Designing a nanobody against a DUF695 domain-containing protein

The target is a DUF695 domain-containing protein from Hyphomicrobiales, with this sequence: MRRKGELSRAAIDHGWPFQVALPTEDERGERLRFDRDAERFCRGLHLSLAPRQHHVCRDDKWWTIYCFAEAEHAERFRKAFDGVPFDPRERGKGRSWMKWEASPKHRGP

The starting nanobody, numbered sequentially rather than by an antibody scheme, is: EVQLVESGGGLVQTGDSLRLSCAASGSTSEILIMAWFRQAPGKQRELVARVFLSGYKRYADFAKVRFTISRDTAKQTVYLQMSSLRPEDTAVYYCAVLNYVGEYWGQGTQVTVSS

Predicted starting complex, target first:
């Protein structure tokens, strides 16, 4: 490994731009089961999952962001876990970096 | 490679309960996910629930209260317990599984809930 410490958020967004948001499980036992199933799924199917996940908050709910280097891998994961696409540009700016800003859902001409 | 046999569908009345079963056979690798989907006339197929190998479960919002998914890994069988059935639950219910090779679907079983 060429760097010490964790990759930056920007480095993850650059190298793994295809991202999926899933609600973070509140209950520890369920969270551990989920983490195990997600790891098994990605490892067994050779998906290009980033080295670490990110967390964002929206409407007082925490979401875990799974980042992939390939779009088809992200879509495979999204379908299996009933996730939603996450656009890194929807993350808050500056000190709001952990907020998930809603897309302009009504934006479009 | 994977064959799915659904059973337990039928005609029931509003308020009734029904249990669907789906047995998987022929998988050459571990079945990671077993799931139920449904498709009502004129509507798109929609997820009802999934269960993962470790027992982790996911439900569609409409199913969270009235439906329970479970799996018996030894029998490679997935169940859907449906309670307090309503006419809007009328649909063909499909079993689906995912292993390391691919995604497989059953033929569907009809559930009809009368007023």
């Amino acid at each position: 490994m060429r760097r010490k410490g964790e990759l930056s958020r920007a480095a993850i967004d650059h190298g793994w731009p295809f991202q999926v948001a899933l609600p973070t499980e509140d209950e520890r036992g369920e969270r551990l089961r989920f983490d195990r199933d997600a790891e098994r799924f990605c490892r067994g199917l050779h998906l290009s999952l980033a080295p670490r996940q990110h967390h964002v908050c929206r409407d007082d709910k925490w979401w875990t962001i799974y980042c992939f280097a390939e779009a088809e891998h992200a879509e495979r994961f999204r379908k299996a876990f009933d996730g939603v696409p996450f656009d890194p540009r929807e993350r808050g700016k500056g000190r709001s970096w952990m907020k998930w800003e809603a897309s302009p859902k009504h934006r479009g001409p | 490679e994977v064959q799915l046999v659904e059973s337990g569908g039928g005609l029931v009345q509003t308020g009734d309960s029904l249990r669907l079963s789906c047995a998987a056979s022929g998988s050459t690798s571990e079945i990671l996910i077993m799931a139920w989907f449904r498709q009502a006339p004129g509507k798109q197929r929609e997820l009802v629930a999934r269960v993962f190998l470790s027992g982790y479960k996911r439900y569609a919002d409409f199913a969270k209260v009235r439906f329970t998914i479970s799996r018996d890994t030894a029998k490679q069988t997935v169940y859907l317990q449906m309670s307090s059935l309503r006419p809007e639950d009328t649909a063909v219910y499909y079993c689906a599984v995912l292993n390391y090779v691919g995604e497989y679907w059953g033929q569907g079983t009809q559930v009809t809930v009368s007023s």

All structures and binding outcomes here are computed predictions, and none comes from an experiment.

1. How would you rate L to Y at position 32, R to K at 58 and L to I at 98 as a combined change to the binder? Result: Harmful to predicted binding, so the starting design remains the parent sequence. In the parent, binder L32 (CDR1) rests on target R40, L98 (CDR3) rests on target F41, and R58 (CDR2) grazes target P23, E25, F81 and D82. The variant has no reliable pose, so its contacts cannot tell us which replacement is responsible.

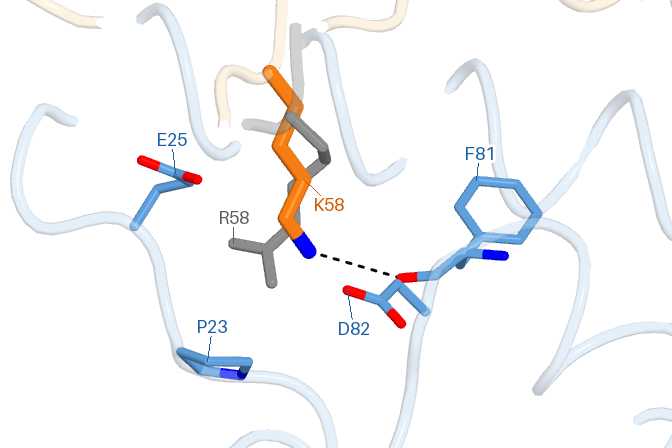
R to K at position 58 near target P23, E25, F81 and D82, with the old side chain gray, the new one orange and target residues blue. Each close-up shows one of several predicted models, with close polar atoms joined by dashes; some don't hold up in repeat predictions, and the text doesn't count them.

2. True or false: R to K at position 58, Y to G at 100 and V to L at 101 make a weaker binder? Result: False, it is predicted to be stronger, and all three carry forward. In CDR3, Y100 lay against target G44 and L45, which glycine only brushes, while position 101 has no steady contact either way. K58 grazes target F81 and D82. Binder L32 now reaches target G44, I33 trades target A80 for F41, and S54 gains target R36 but loses a hydrogen bond to the R33 backbone. Removing the tyrosine may let CDR1 settle against this helical surface, though no replacement is tested alone.

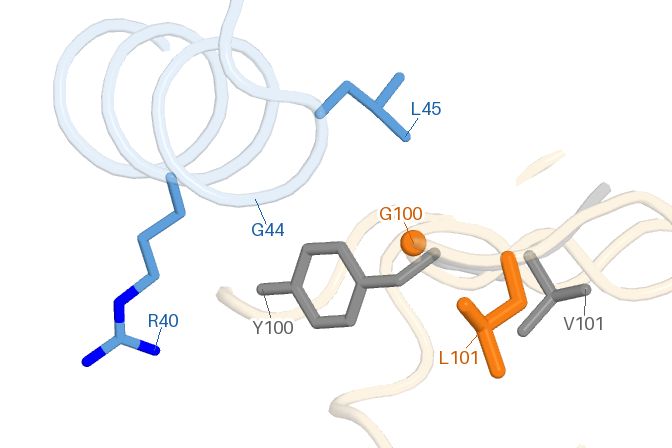
Y to G at position 100 and V to L at 101, with target R40, G44 and L45.

3. What does N to D at position 99 do to the binder? Result: It impairs predicted binding, and the parent stays. This CDR3 asparagine only skims target L45, and with aspartate no dependable pose emerges. A negative charge may be costly near a nonpolar patch, or it may disturb the loop, but the contacts do not settle the matter.

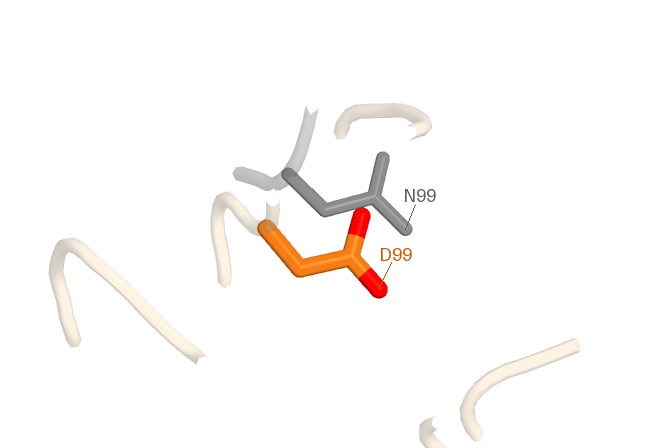
N to D at position 99, with no target residue close enough to be drawn.

4. Plainly, does S to Q at position 54 help or harm? Result: It helps predicted binding and joins the parent sequence. In CDR2, S54 touched target R36 and hydrogen bonded to target D37 through both side chain and backbone. Q54 lies against both residues and makes backbone hydrogen bonds with target R33 and D37. Binder E30 gains a salt bridge to target R40, while L53 loses its packing there. The longer, still polar side chain plausibly covers more of this charged helix.

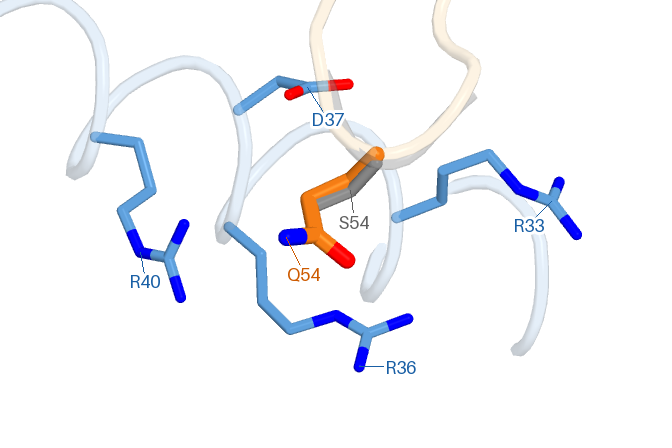
S to Q at position 54, with target R33, R36, D37 and R40.

5. Weaker or stronger: the binder with L to F at position 32, R to M at 50 and K to V at 58? Result: Much weaker in the prediction, so the parent stands. There, L32 sits on target G44 and L45, R50 in CDR2 hydrogen bonds to the backbone of target K79 and A80, and K58 forms a salt bridge with target D82. Methionine and valine side chains cannot make those polar links. That may matter, but the variant has no trustworthy pose and the three effects cannot be separated.

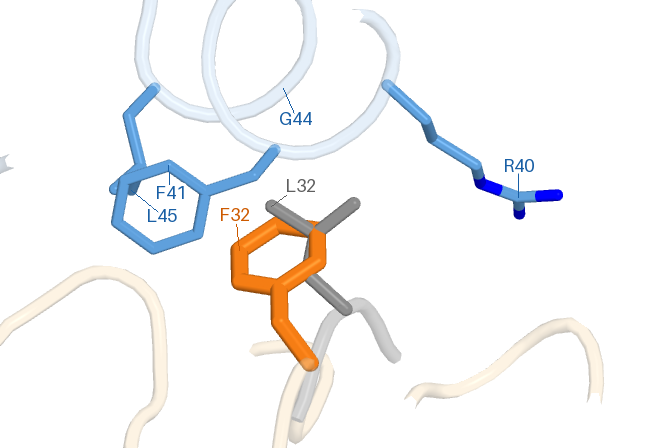
L to F at position 32, with target R40, F41, G44 and L45.

6. How would you rate Y to V at position 56? Result: Neutral for predicted binding, most likely, and the tyrosine stays. This CDR2 residue packs against target F34, D37 and F81. Valine lets go of F81 but keeps the others, along with the backbone hydrogen bond to D37. Binder F52 gains target F41, and K58 exchanges its salt bridge for packing and a hydrogen bond at target F81. The ring seems dispensable when neighbors can compensate.

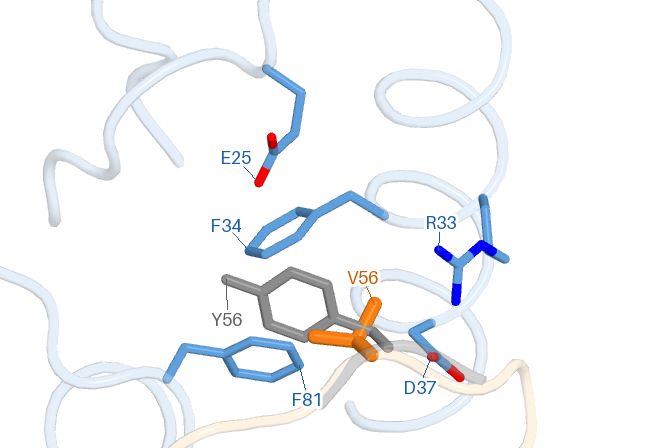
Y to V at position 56, with target E25, R33, F34, D37 and F81.

7. True or false: L to Q at position 53, Y to M at 56 and K to N at 58 make a weaker binder? Result: True, it is predicted to be far weaker, and none is kept. In the parent, the backbones of L53 and Y56 hydrogen bond to target D37, Y56 packs against target F34 and F81, and K58 pairs with target D82. The variant finds no convincing pose. Changing three CDR2 residues may unsettle the loop that holds D37, but we cannot single one out.

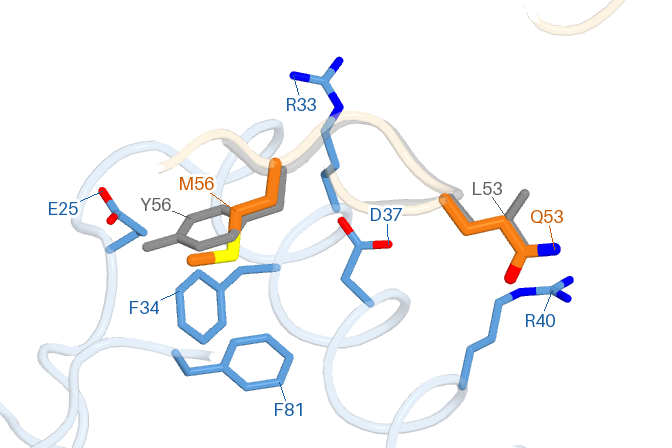
Y to M at position 56 and L to Q at 53, with target E25, R33, F34, D37, R40 and F81.

8. What does L to Y at position 32 do on its own? Result: It enhances predicted binding and enters the parent sequence. Leucine touched target G44 and L45. Tyrosine spreads across target R40, F41, G44 and L45, and hydrogen bonds to R40 and the G44 backbone. Binder L53 regains target R40, although Q54 leaves target R36 and K58 loses its salt bridge. A flat ring with a polar tip seems suited to the helix surface that glycine leaves open. The same replacement appears in variant 1, so that setback probably reflects its companions or the earlier parent, which still has Y100.

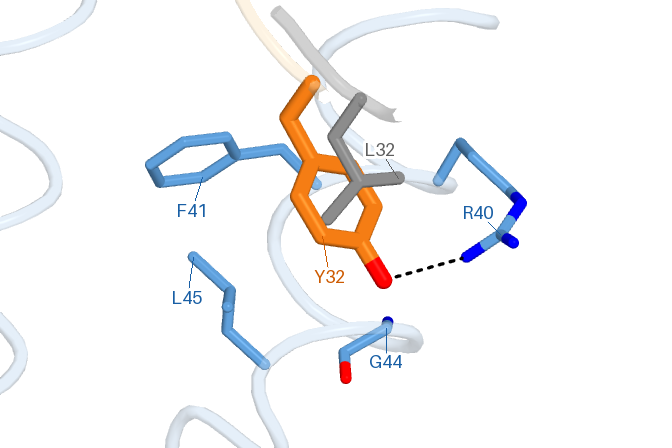
L to Y at position 32, with target R40, F41, G44 and L45.

9. Does K to M at position 58 help or harm? Result: It helps, by prediction, and is carried forward. Lysine in this parent lies against target D82 without forming a salt bridge. Methionine keeps that contact and adds target F81. A flexible, uncharged chain probably suits the aromatic ring while avoiding the cost of partly burying an unpaired charge.

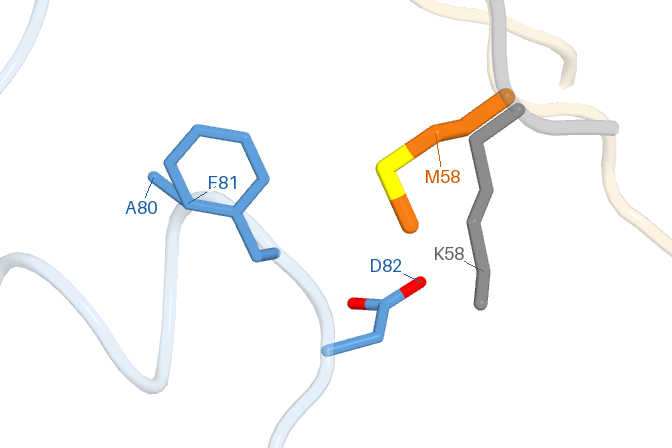
K to M at position 58, with target A80, F81 and D82.

10. Weaker or stronger: the binder with M to Y at position 58? Result: Predicted to be much weaker, so methionine stays. Tyrosine touches target D82 and hydrogen bonds to it, but gives up the packing on target F81. Binder R50 also loses its hydrogen bond to the target A80 backbone. The rigid ring may fit poorly here and displace its neighbor, at a price the new bond does not repay.

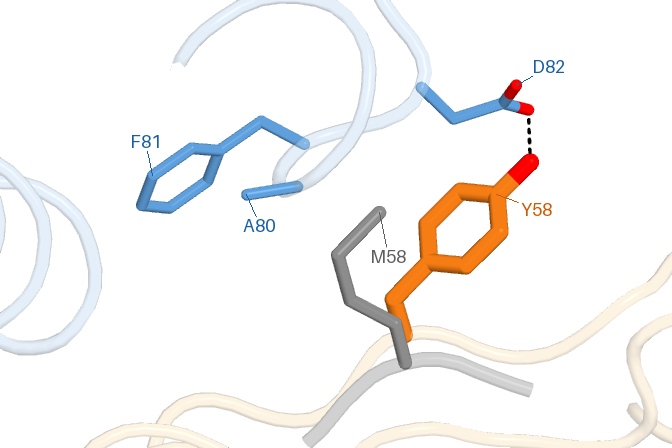
M to Y at position 58, with target A80, F81 and D82.

11. How would you rate Q to W at position 54? Result: Very harmful to predicted binding, and the parent is unchanged. Q54 now lies against target D37 and R40, with its backbone hydrogen bonded to D37. With tryptophan, no reliable pose is found. Both serine and glutamine are accommodated here, which suggests that a bulky, largely nonpolar ring is ill suited to this charged stretch.

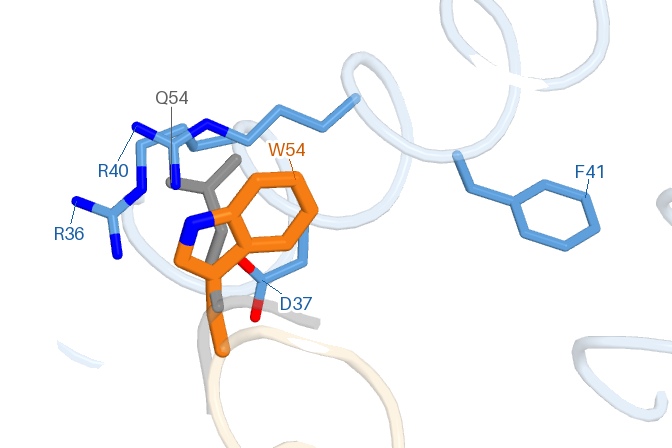
Q to W at position 54, with target R36, D37, R40 and F41.

12. True or false: M to R at position 58 makes a weaker binder? Result: True, predicted binding weakens, and M58 remains. Arginine forms a salt bridge with target D82, but methionine's packing on F81 and D82 disappears, as does the hydrogen bond from binder Y32 to target R40. D82 sits in a loop, where water may compete for its charge. As with tyrosine, a polar link to D82 appears to be worth less than a good fit against F81.

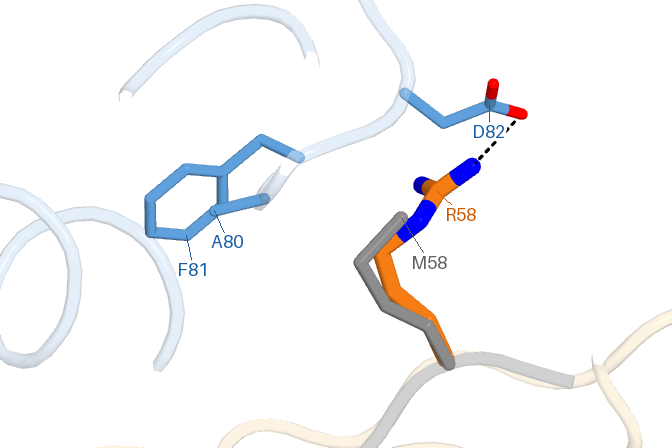
M to R at position 58, with target A80, F81 and D82.

13. What does I to T at position 33 do? Result: It leaves predicted binding about the same, so isoleucine is retained. In CDR1, I33 spans target F41 and A80, whereas the smaller threonine reaches only F41. Binder R50 now packs on target A80, F52 on target F41 and Y56 on the target's E30, while Y32 loses its hydrogen bond to target R40. These gains and losses may roughly cancel.

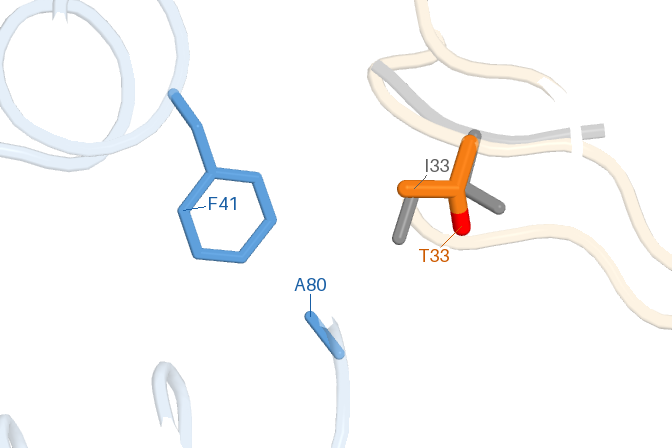
I to T at position 33, with target F41 and A80.

14. Do E to I at position 30, F to I at 52 and L to R at 53 help or harm? Result: They harm predicted binding severely, and all are dropped. In the parent, binder E30 in CDR1 pairs with target R40, F52 in CDR2 nestles against target D37, A80 and F81, and L53 leans on R40. The variant removes the acid and the ring and puts a positive charge near R40. Any of these could contribute, and without a credible pose the cause stays open.

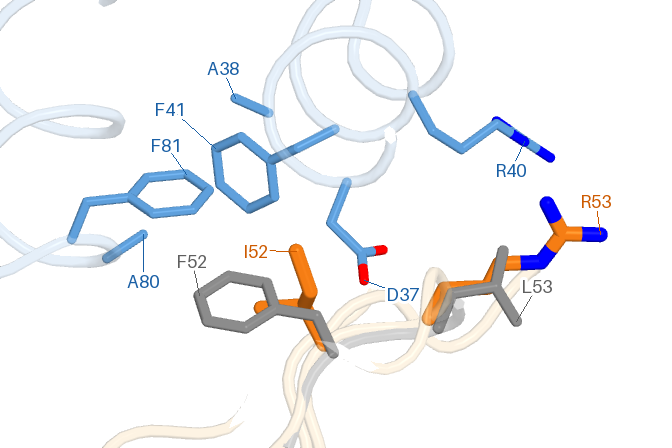
F to I at position 52 and L to R at 53, laid onto the parent's pose, with target D37, A38, R40, F41, A80 and F81.

15. Weaker or stronger: the binder with E to S at position 30? Result: Neither, as predicted binding hardly moves, and glutamate stays. Serine gives up the salt bridge and only grazes target R40. That charge pair therefore seems to add little, so its loss alone is unlikely to explain variant 14.

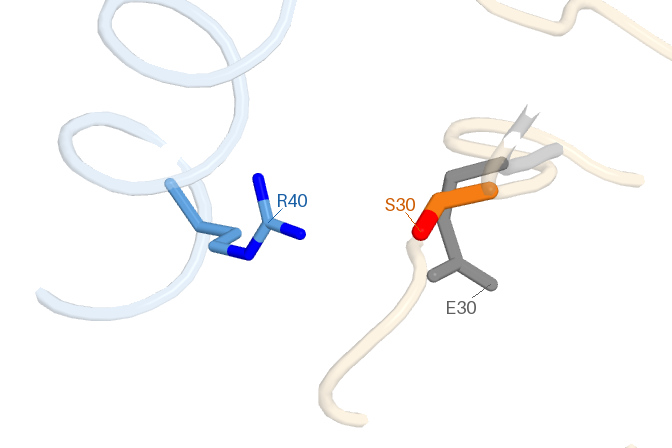
E to S at position 30, with target R40.

16. How would you rate M to I at position 58, L to G at 98 and G to S at 100? Result: Harmful, by prediction, and the parent holds. I58 keeps target F81 but loses D82. G98 has no steady contact where leucine covered target F41. S100 brushes target L45, as glycine did, and also R76. Lost packing is a reasonable explanation, though the cost cannot be assigned to one replacement.

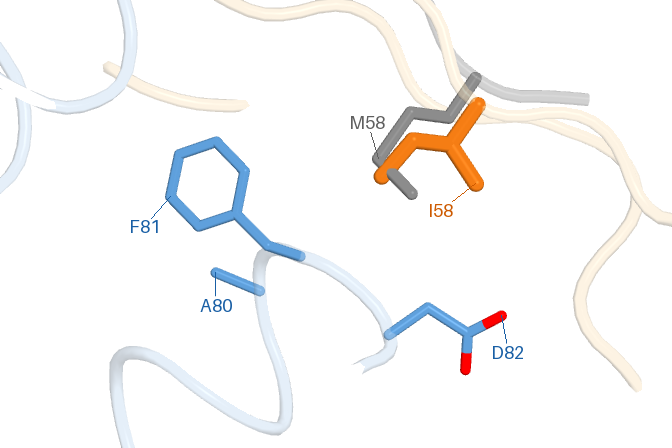
M to I at position 58, with target A80, F81 and D82.

17. True or false: F to W at position 52 makes a weaker binder? Result: True, it is predicted to be much weaker, and phenylalanine stays. Tryptophan still meets target D37 and F81 but loses A80. Binder Y56 gains target E25, yet I33 leaves target F41, Y32 loses its hydrogen bond to target R40, and R50 loses its bond to the target K79 backbone. Such widespread losses suggest that the larger ring pushes the binder out of its close fit.

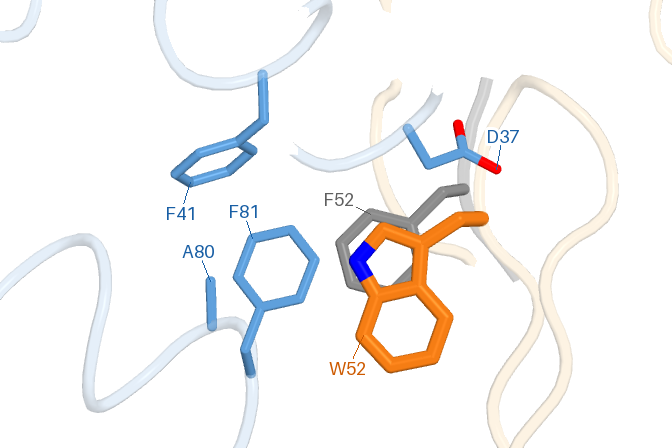
F to W at position 52, with target D37, F41, A80 and F81.

The best design overall is variant 9, which has a confidently modelled interface and is predicted to bind far better than the start. It carries L to Y at position 32, S to Q at 54, R to M at 58, Y to G at 100 and V to L at 101.

Its sequence is: EVQLVESGGGLVQTGDSLRLSCAASGSTSEIYIMAWFRQAPGKQRELVARVFLQGYKMYADFAKVRFTISRDTAKQTVYLQMSSLRPEDTAVYYCAVLNGLGEYWGQGTQVTVSS

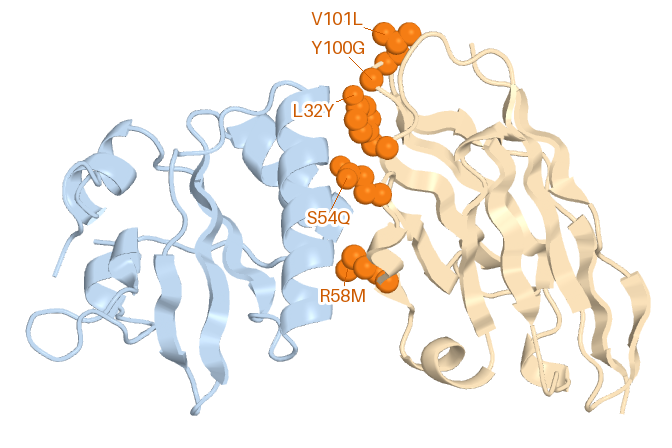
The whole final complex, with the target pale blue, the binder pale orange and side chains that differ from the start as orange spheres.

So what does this target want from a binder? The predictions favor a CDR2 loop whose backbone, from position 53 to 56, hydrogen bonds to target D37, with polar glutamine at 54. They favor tyrosine at 32 for packing and hydrogen bonding along target R40 to L45. Around target F41, A80 and F81, they favor well-sized nonpolar side chains: I33, F52, L98 and a flexible methionine at 58. Binder R50 holds the backbone of target K79 and A80 and is worth keeping, though it is never replaced alone. Glycine at 100 and leucine at 101 are supported only as part of a group.

The binder tolerates serine at 30, threonine at 33 and valine at 56, each with little predicted change. The predictions argue against tryptophan at 52 or 54, aspartate at 99, and tyrosine or arginine at 58, where gaining a polar link to target D82 comes with losing the packing on F81.